The starting design is an antibody Fv modelled against the YqaJ viral recombinase domain-containing protein from Ostreidae, possibly just one domain of it.

Target sequence: MQAYNIQPEILEVKCPYSAKDKTIAEAVETIADFCLEIQEFCGERTYKLKENHPYYDQVQGQLFVSNKLACDFVVWTPKDFVIVRIPQDIVWQSNISVLTDFYFHKCVPHLQQ

Starting design: VH: EVQLVESGGGLVQPKGSLKLSCAASGFVFFQNSMNWVRQAPGKGLEWVARIRNFRNNYVTYYADSVKDRFTISRDDSQSMLYLQMNNLKTEDTAMYYCVRIIGGYWGQGTSVTVSS VL: DIQMTQSPASLSASVGETVTITCRASGNIKNYLAWFQQKQGKSPQLLVYNANKLADGVPSRFSGSGSGTQYSLKINSLQPEDFGSYYCQHGYGKSHTFGGGTKLEIK

Modelled complex:
Amino acid sequence: MQAYNIQPEILEVKCPYSAKDKTIAEAVETIADFCLEIQEFCGERTYKLKENHPYYDQVQGQLFVSNKLACDFVVWTPKDFVIVRIPQDIVWQSNISVLTDFYFHKCVPHLQQ
Amino acid sequence: EVQLVESGGGLVQPKGSLKLSCAASGFVFFQNSMNWVRQAPGKGLEWVARIRNFRNNYVTYYADSVKDRFTISRDDSQSMLYLQMNNLKTEDTAMYYCVRIIGGYWGQGTSVTVSS
Amino acid sequence: DIQMTQSPASLSASVGETVTITCRASGNIKNYLAWFQQKQGKSPQLLVYNANKLADGVPSRFSGSGSGTQYSLKINSLQPEDFGSYYCQHGYGKSHTFGGGTKLEIK
Repeated sequence: MQAYNIQPEILEVKCPYSAKDKTIAEAVETIADFCLEIQEFCGERTYKLKENHPYYDQVQGQLFVSNKLACDFVVWTPKDFVIVRIPQDIVWQSNISVLTDFYFHKCVPHLQQ
Repeated sequence: EVQLVESGGGLVQPKGSLKLSCAASGFVFFQNSMNWVRQAPGKGLEWVARIRNFRNNYVTYYADSVKDRFTISRDDSQSMLYLQMNNLKTEDTAMYYCVRIIGGYWGQGTSVTVSS
Repeated sequence: DIQMTQSPASLSASVGETVTITCRASGNIKNYLAWFQQKQGKSPQLLVYNANKLADGVPSRFSGSGSGTQYSLKINSLQPEDFGSYYCQHGYGKSHTFGGGTKLEIK
């Protein structure tokens, strides 16, 4: 047993009202700004969270704050659900570090004067 | 990170049986179709069997060369894939790979040798 | 079941050359075709999926093309690390069979 085996995931559940009468596949096909897109891989279909959707920024922010490696992102409707594994995005997170360094090295010293 | 770790290979006599296992981690196992692929020494890749996910009722498919001798199965609660191999023949000698087709993920393989 | 015929079975080429490997399917596979590279003693690695999509981290000198029953993998400006074996695999229907493979050797 690993005493320090921390779960590498967080869990996030979304229940979009716009899709309440739809399957996930129907929602992707009919709702223009739906958060998921279909990825097809040699006859197998899966779902991906659109990187330009605000939920992506939400997930990456939660991963950064919690220091977790991945999120199991659940999209649920009364008709079905899907789980999308979203790993931490190092490029996205590096932008936070750049802004934080700028704030503490460039802004804070001037504010204390 | 996606990991597939095969085990259960070894030396077995003709007409014998062997059960291979594959431990999966780093992805949502129950949503994915899984495959076994083999490669005989010095030969090409041969697809062996496929099992679909729960949404597709765990439907299974087999290569003609192994049909009625091999059984693919899965345990979604343990994220395990299995291959039960019965009535083994010398031509079944190969490296056996556990494969998730989405993303092209392969294990390192487990070796099966069928020899008297 | 759909049969995959891959050609050539072996190919010699020099660094810097451009090579093309082909696969023909016995029936329409609707671009559900992947290409793999296998180095000696290693597991195969995905290069191309859905006939023409590069897998993450694969150099742009690799490209896939084709439709229906005819598919090709093109490798521009061969590098030393490109030598090895190449396989196509279809993902259409029940069976997901492989082509016979192409061994790419340095001339």

Numbering runs sequentially along each chain. The heavy chain's first two loops lie along the target strand carrying Phe81 and Ile83. Its third loop and the light chain gather around the target's Glu40 to Glu44 hairpin, where heavy Arg50 forms a salt bridge with target Glu44. Every structure here, and every gain, loss or tie, is computed rather than measured.

The first mutant has arginine in place of heavy Gln31, which rests on target Ile83 and hydrogen-bonds to its backbone, and valine in place of heavy Ile101, which meets target Phe41. With these swaps, the predicted grip is far worse. No reliable pose emerges, so contacts cannot explain the loss.

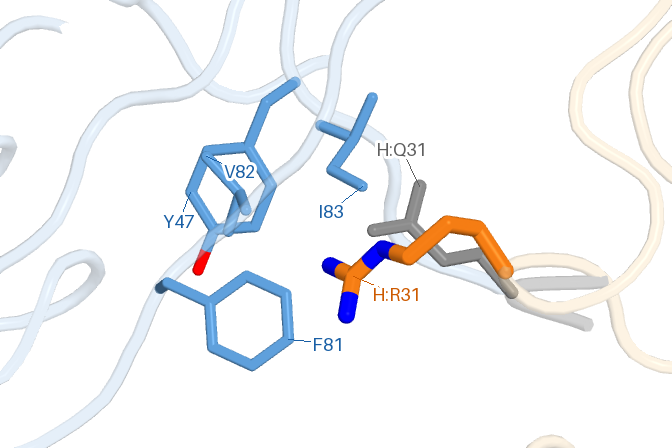
Heavy Gln31 to arginine near target Phe81 to Ile83, with old side chains gray, new ones orange and target residues blue in the close-ups. The close-ups each come from a single predicted structure, whose polar contacts are dashed; some don't hold up in repeat predictions, and the text doesn't count them.

Next, tyrosine replaces heavy Phe30, which lies against target Ile83, and glutamate replaces light Tyr32, which hydrogen-bonds to target Glu40 and covers Cys42 and Gly43. This binder is likely far looser than the running best. Its pose is uncertain, though an acid beside target Glu40 could be repelled.

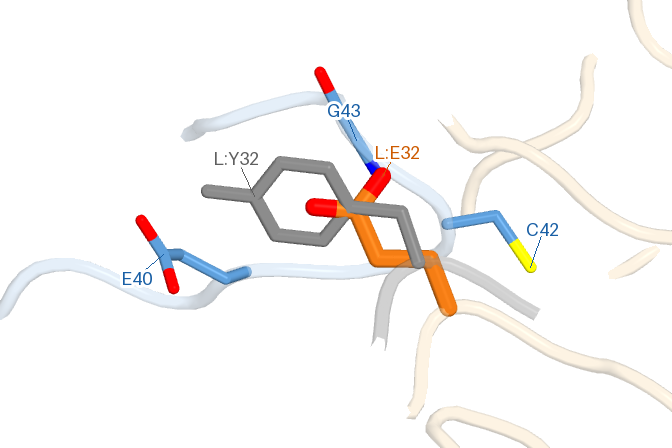
Light Tyr32 to glutamate, with target Glu40, Cys42 and Gly43.

Glutamine in place of heavy Phe27 comes with alanine in place of heavy Ser33; the old residues graze target Arg85 and Glu44, respectively. Relative to the running best, predicted binding is about unchanged. Both contacts stay marginal, suggesting that little depends on them here, and neither swap is kept.

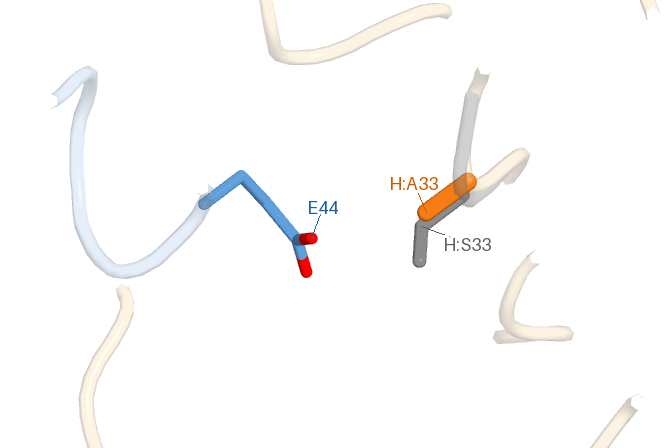
Heavy Ser33 to alanine, with target Glu44.

Histidine goes in place of heavy Arg55, which hydrogen-bonds to the target's Phe81 backbone, and proline in place of heavy Ile102, which touches target Phe41 and Glu44. The change seems to hurt modelled binding. Histidine keeps the hydrogen bond, and proline keeps both contacts while adding target Thr46. The contacts do not explain the decline, though proline may constrain the loop.

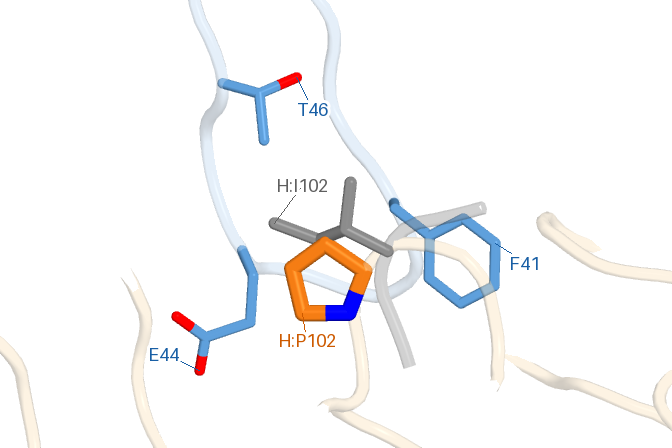
Heavy Ile102 to proline, with target Phe41, Glu44 and Thr46.

Histidine again replaces heavy Arg55, beside target Phe81, now with methionine in place of heavy Gln31, beside target Ile83. If you make these swaps, predicted binding goes up, and this mutant becomes the running best. Methionine gives up the backbone hydrogen bond but reaches target Tyr47 and Val82, while histidine keeps its bond and also meets Val82. Light Tyr32 loses its bond to target Glu40. Added nonpolar contact plausibly outweighs the lost bonds, though the credit belongs to the pair.

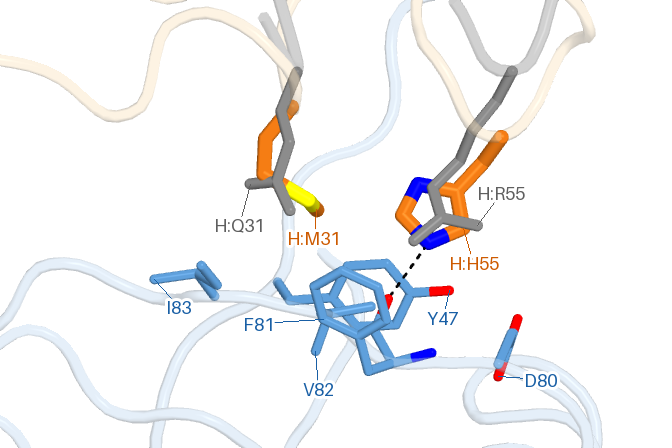
Heavy Arg55 to histidine and Gln31 to methionine, with target Tyr47 and Asp80 to Ile83.

On that background, leucine replaces heavy Phe30, now against target Phe81 and Ile83, and tyrosine replaces heavy Asn56, which has no stable contact. The binder is predicted to grip better, and both swaps carry forward. Leucine holds the same partners, and tyrosine brushes target Arg45. Heavy Met31, Phe54 and His55 gain contact with target Ile83, Phe81 and Asp80, respectively, so the loops may be settling closer to the strand.

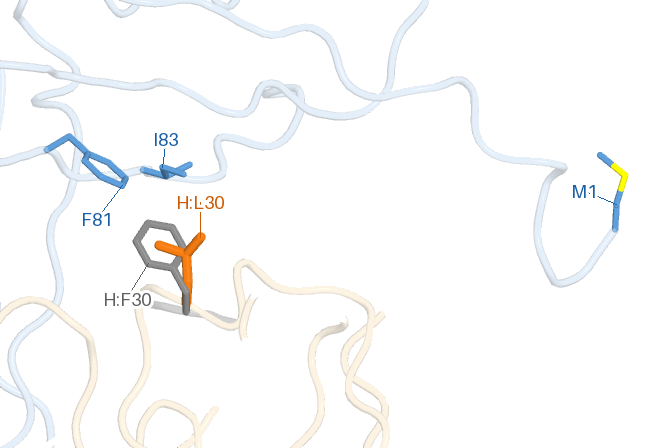
Heavy Phe30 to leucine, with target Met1, Phe81 and Ile83.

The following mutant has tyrosine in place of heavy Leu30, on target Phe81 and Ile83, and phenylalanine in place of light Tyr49, a framework residue on target Phe41. It is likely far looser than the running best, and no dependable pose is found. Both mutants with heavy Tyr30 share this fate, hinting that its hydroxyl fits poorly on the nonpolar patch, although each carries a second swap.

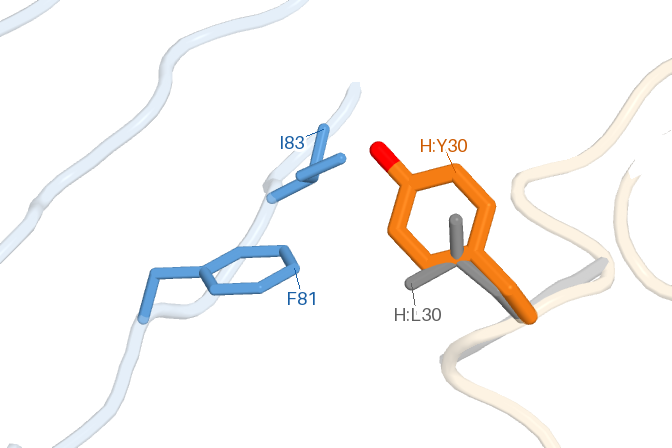
Heavy Leu30 to tyrosine, laid onto the earlier design's pose, with target Phe81 and Ile83.

Glycine in place of heavy Tyr56, which skims target Arg45, is paired with valine in place of heavy Gly103, at the edge of target Phe41. Against the running best, predicted binding deteriorates sharply. Glycine makes no lasting contact, valine gains nothing, and heavy Leu30 leaves target Phe81, though light Tyr32 regains its bond to target Glu40. Adding one glycine and removing another may reshape both loops.

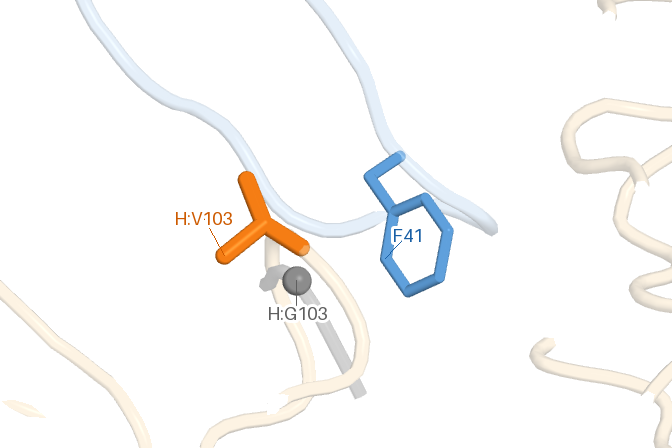
Heavy Gly103 to valine, with target Phe41.

Valine then replaces heavy Phe54, on target Phe81, and isoleucine replaces light Tyr49, on target Phe41. This change seems to hurt in the model. Valine appears too short to reach its partner. Isoleucine touches target Phe41 and Cys42, and light Tyr32 again bonds to target Glu40, but light Leu46 loses target Phe41. Thinner cover on both target rings may be the cost.

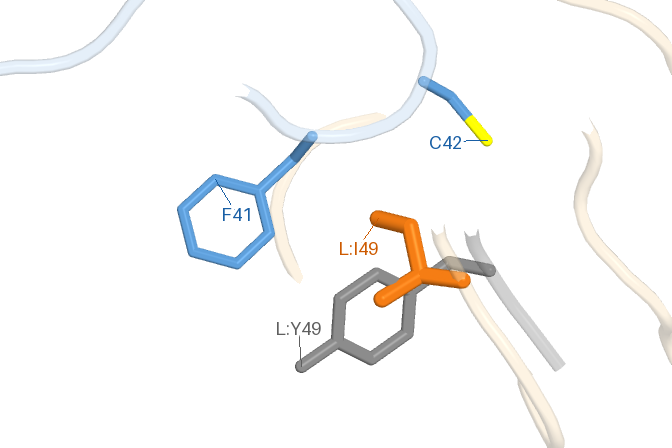
Light Tyr49 to isoleucine, with target Phe41 and Cys42.

Isoleucine in place of light Tyr49, on target Phe41, returns with leucine in place of heavy Gly26, which grazes target Arg85. Make both, and expected binding goes down. Leucine only brushes target Asn5, Gln7 and Arg85, while isoleucine again adds Cys42. Contacts around the hairpin are both gained and lost: light Leu46 once more leaves target Phe41, while light Asn50 meets it. Heavy Leu30 also slips off target Phe81, suggesting a less favorable seating.

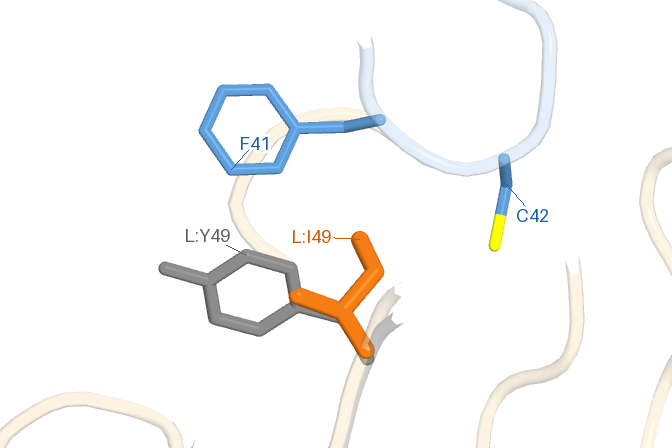
Light Tyr49 to isoleucine in this mutant, with target Phe41 and Cys42.

Arginine goes in place of heavy Phe27 and valine in place of light Leu33, which lie at the fringes of target Arg85 and Cys42, respectively. With this pair, the modelled grip is far worse. Valine stays marginal, while arginine meets target Leu11 and forms a salt bridge with Asp72. Heavy Val28 loses target Arg85 and heavy Ile101 loses target Glu44, so the new bridge may come at the price of a shifted binder.

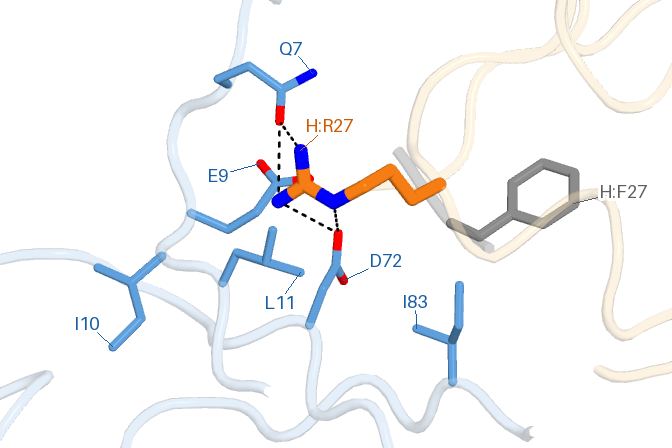
Heavy Phe27 to arginine, the old binder laid onto the new pose, with target residues including Leu11, Asp72 and Ile83.

Tyrosines replace heavy Gly104, just touching target Phe41, and light Gly91, just touching target Cys42 and Gly43. The mutant is likely looser than the running best. Both rings reach target Cys42, and the heavy one also meets Phe41. However, light Tyr32 loses target Cys42 and Gly43, and light Asn50 loses its bond to the target's Glu40 backbone. The added bulk probably displaces existing contacts.

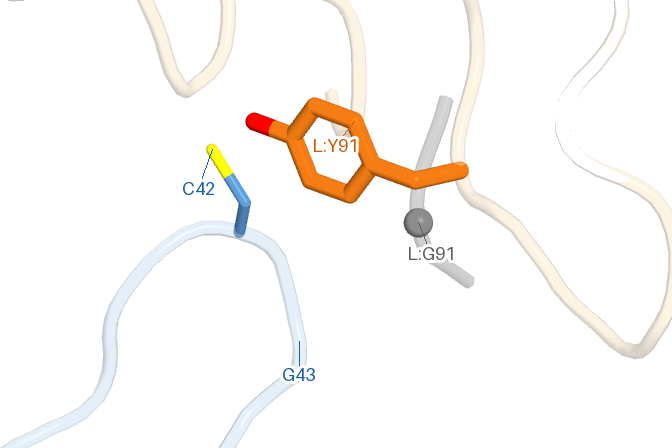
Light Gly91 to tyrosine, with target Cys42 and Gly43.

Methionine in place of heavy Gly103, bordering target Phe41, accompanies phenylalanine in place of light Asn50, which hydrogen-bonds to the backbone of target Glu40 and Cys42. Relative to the running best, computed binding falls steeply. Methionine remains peripheral and phenylalanine finds no steady partner, although heavy Ile101 gains target Cys42. Losing the amide that holds the hairpin backbone is a plausible cause, as is filling the glycine position.

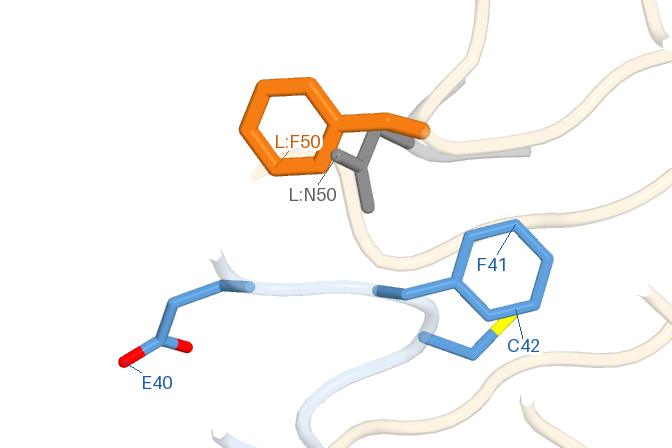
Light Asn50 to phenylalanine, with target Glu40, Phe41 and Cys42.

Histidine replaces heavy Phe27, faintly touching target Arg85, and serine replaces light Tyr49, against target Phe41. The pair seems to hurt predicted binding. Both keep the same partners, so the contacts give no clear reason, though serine offers far less surface than tyrosine.

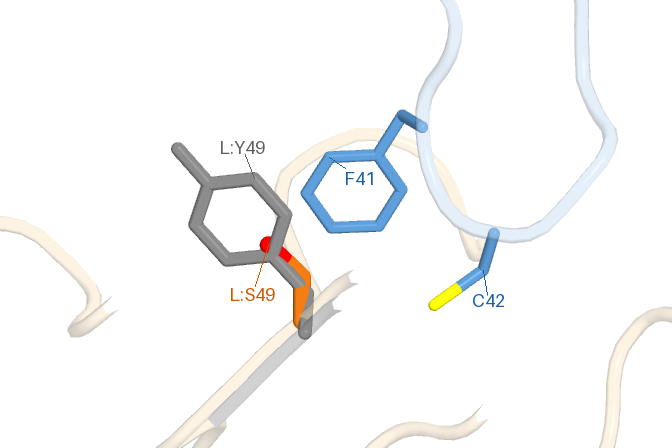
Light Tyr49 to serine, with target Phe41 and Cys42.

Isoleucine goes in place of heavy Met31, which spans target Val82 and Ile83, and methionine in place of heavy Phe54, on target Phe81. If you make these swaps, predicted binding drops a long way. Isoleucine retains only target Ile83, while methionine still meets Phe81. Shorter reach at one position and a missing aromatic ring at the other could both matter.

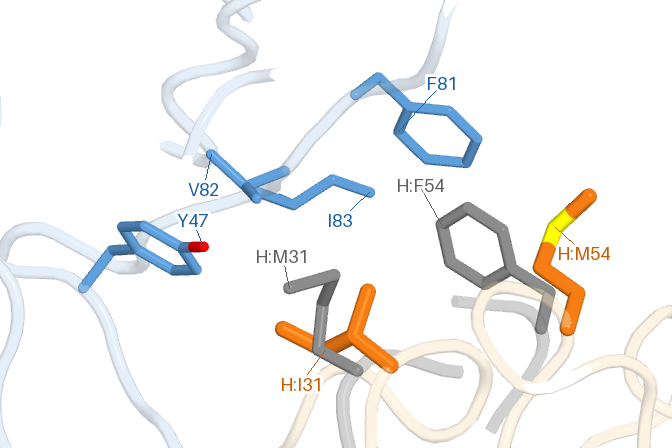
Heavy Met31 to isoleucine and Phe54 to methionine, with target Tyr47 and Phe81 to Ile83.

Valine in place of light Ala34, which skims target Cys42, comes with leucine in place of light Tyr49, on target Phe41. With these, the binder is expected to grip worse. Both keep their contacts, and light Tyr32 recovers its bond to target Glu40, but light Leu46 loses target Phe41 and heavy Ile101 loses target Glu44. As with isoleucine, an aliphatic substitute may position the target's ring less well.

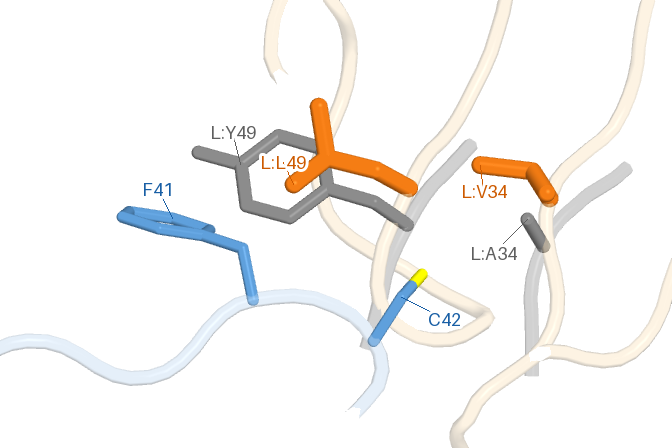
Light Tyr49 to leucine and Ala34 to valine, with target Phe41 and Cys42.

The best design overall carries heavy Leu30, Met31, His55 and Tyr56, with the light chain unchanged. It is predicted to bind far better than the start, with moderate confidence in the modelled interface.

Final design: VH: EVQLVESGGGLVQPKGSLKLSCAASGFVFLMNSMNWVRQAPGKGLEWVARIRNFHYNYVTYYADSVKDRFTISRDDSQSMLYLQMNNLKTEDTAMYYCVRIIGGYWGQGTSVTVSS VL: DIQMTQSPASLSASVGETVTITCRASGNIKNYLAWFQQKQGKSPQLLVYNANKLADGVPSRFSGSGSGTQYSLKINSLQPEDFGSYYCQHGYGKSHTFGGGTKLEIK

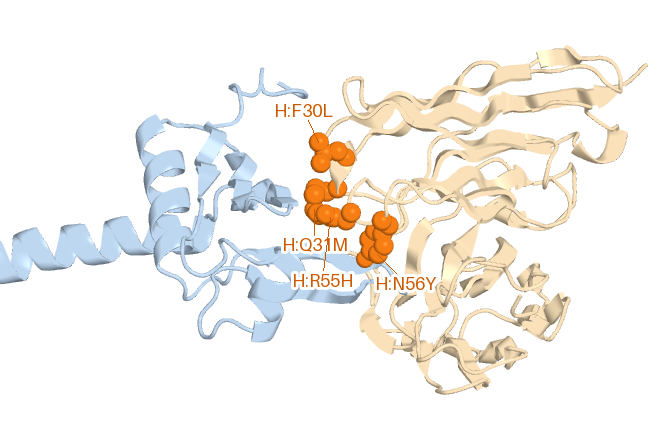
The whole final complex, target pale blue and binder pale orange, with side chains that differ from the start as orange spheres.

The predictions favor nonpolar cover along the target's Phe81 to Ile83 strand: leucine at heavy 30, a long, flexible methionine at heavy 31 and an aromatic ring at heavy 54, with heavy His55 bonding to the backbone. At the hairpin, they favor light Tyr49 and Leu46 on target Phe41, light Tyr32 over target Cys42 and Gly43, and the light Asn50 amide against the backbone. Target Glu44 is held by the positive charge of heavy Arg50, a hydrogen bond from heavy Ser33, and heavy Ile101 and Ile102.

They disfavor tyrosine at heavy 30, substitutes for light Tyr49, an acid near target Glu40, and bulk at the glycines lining the hairpin. Since every swap comes paired, these preferences are inferences, but a new contact at the rim does not appear to repay the loss of established ones.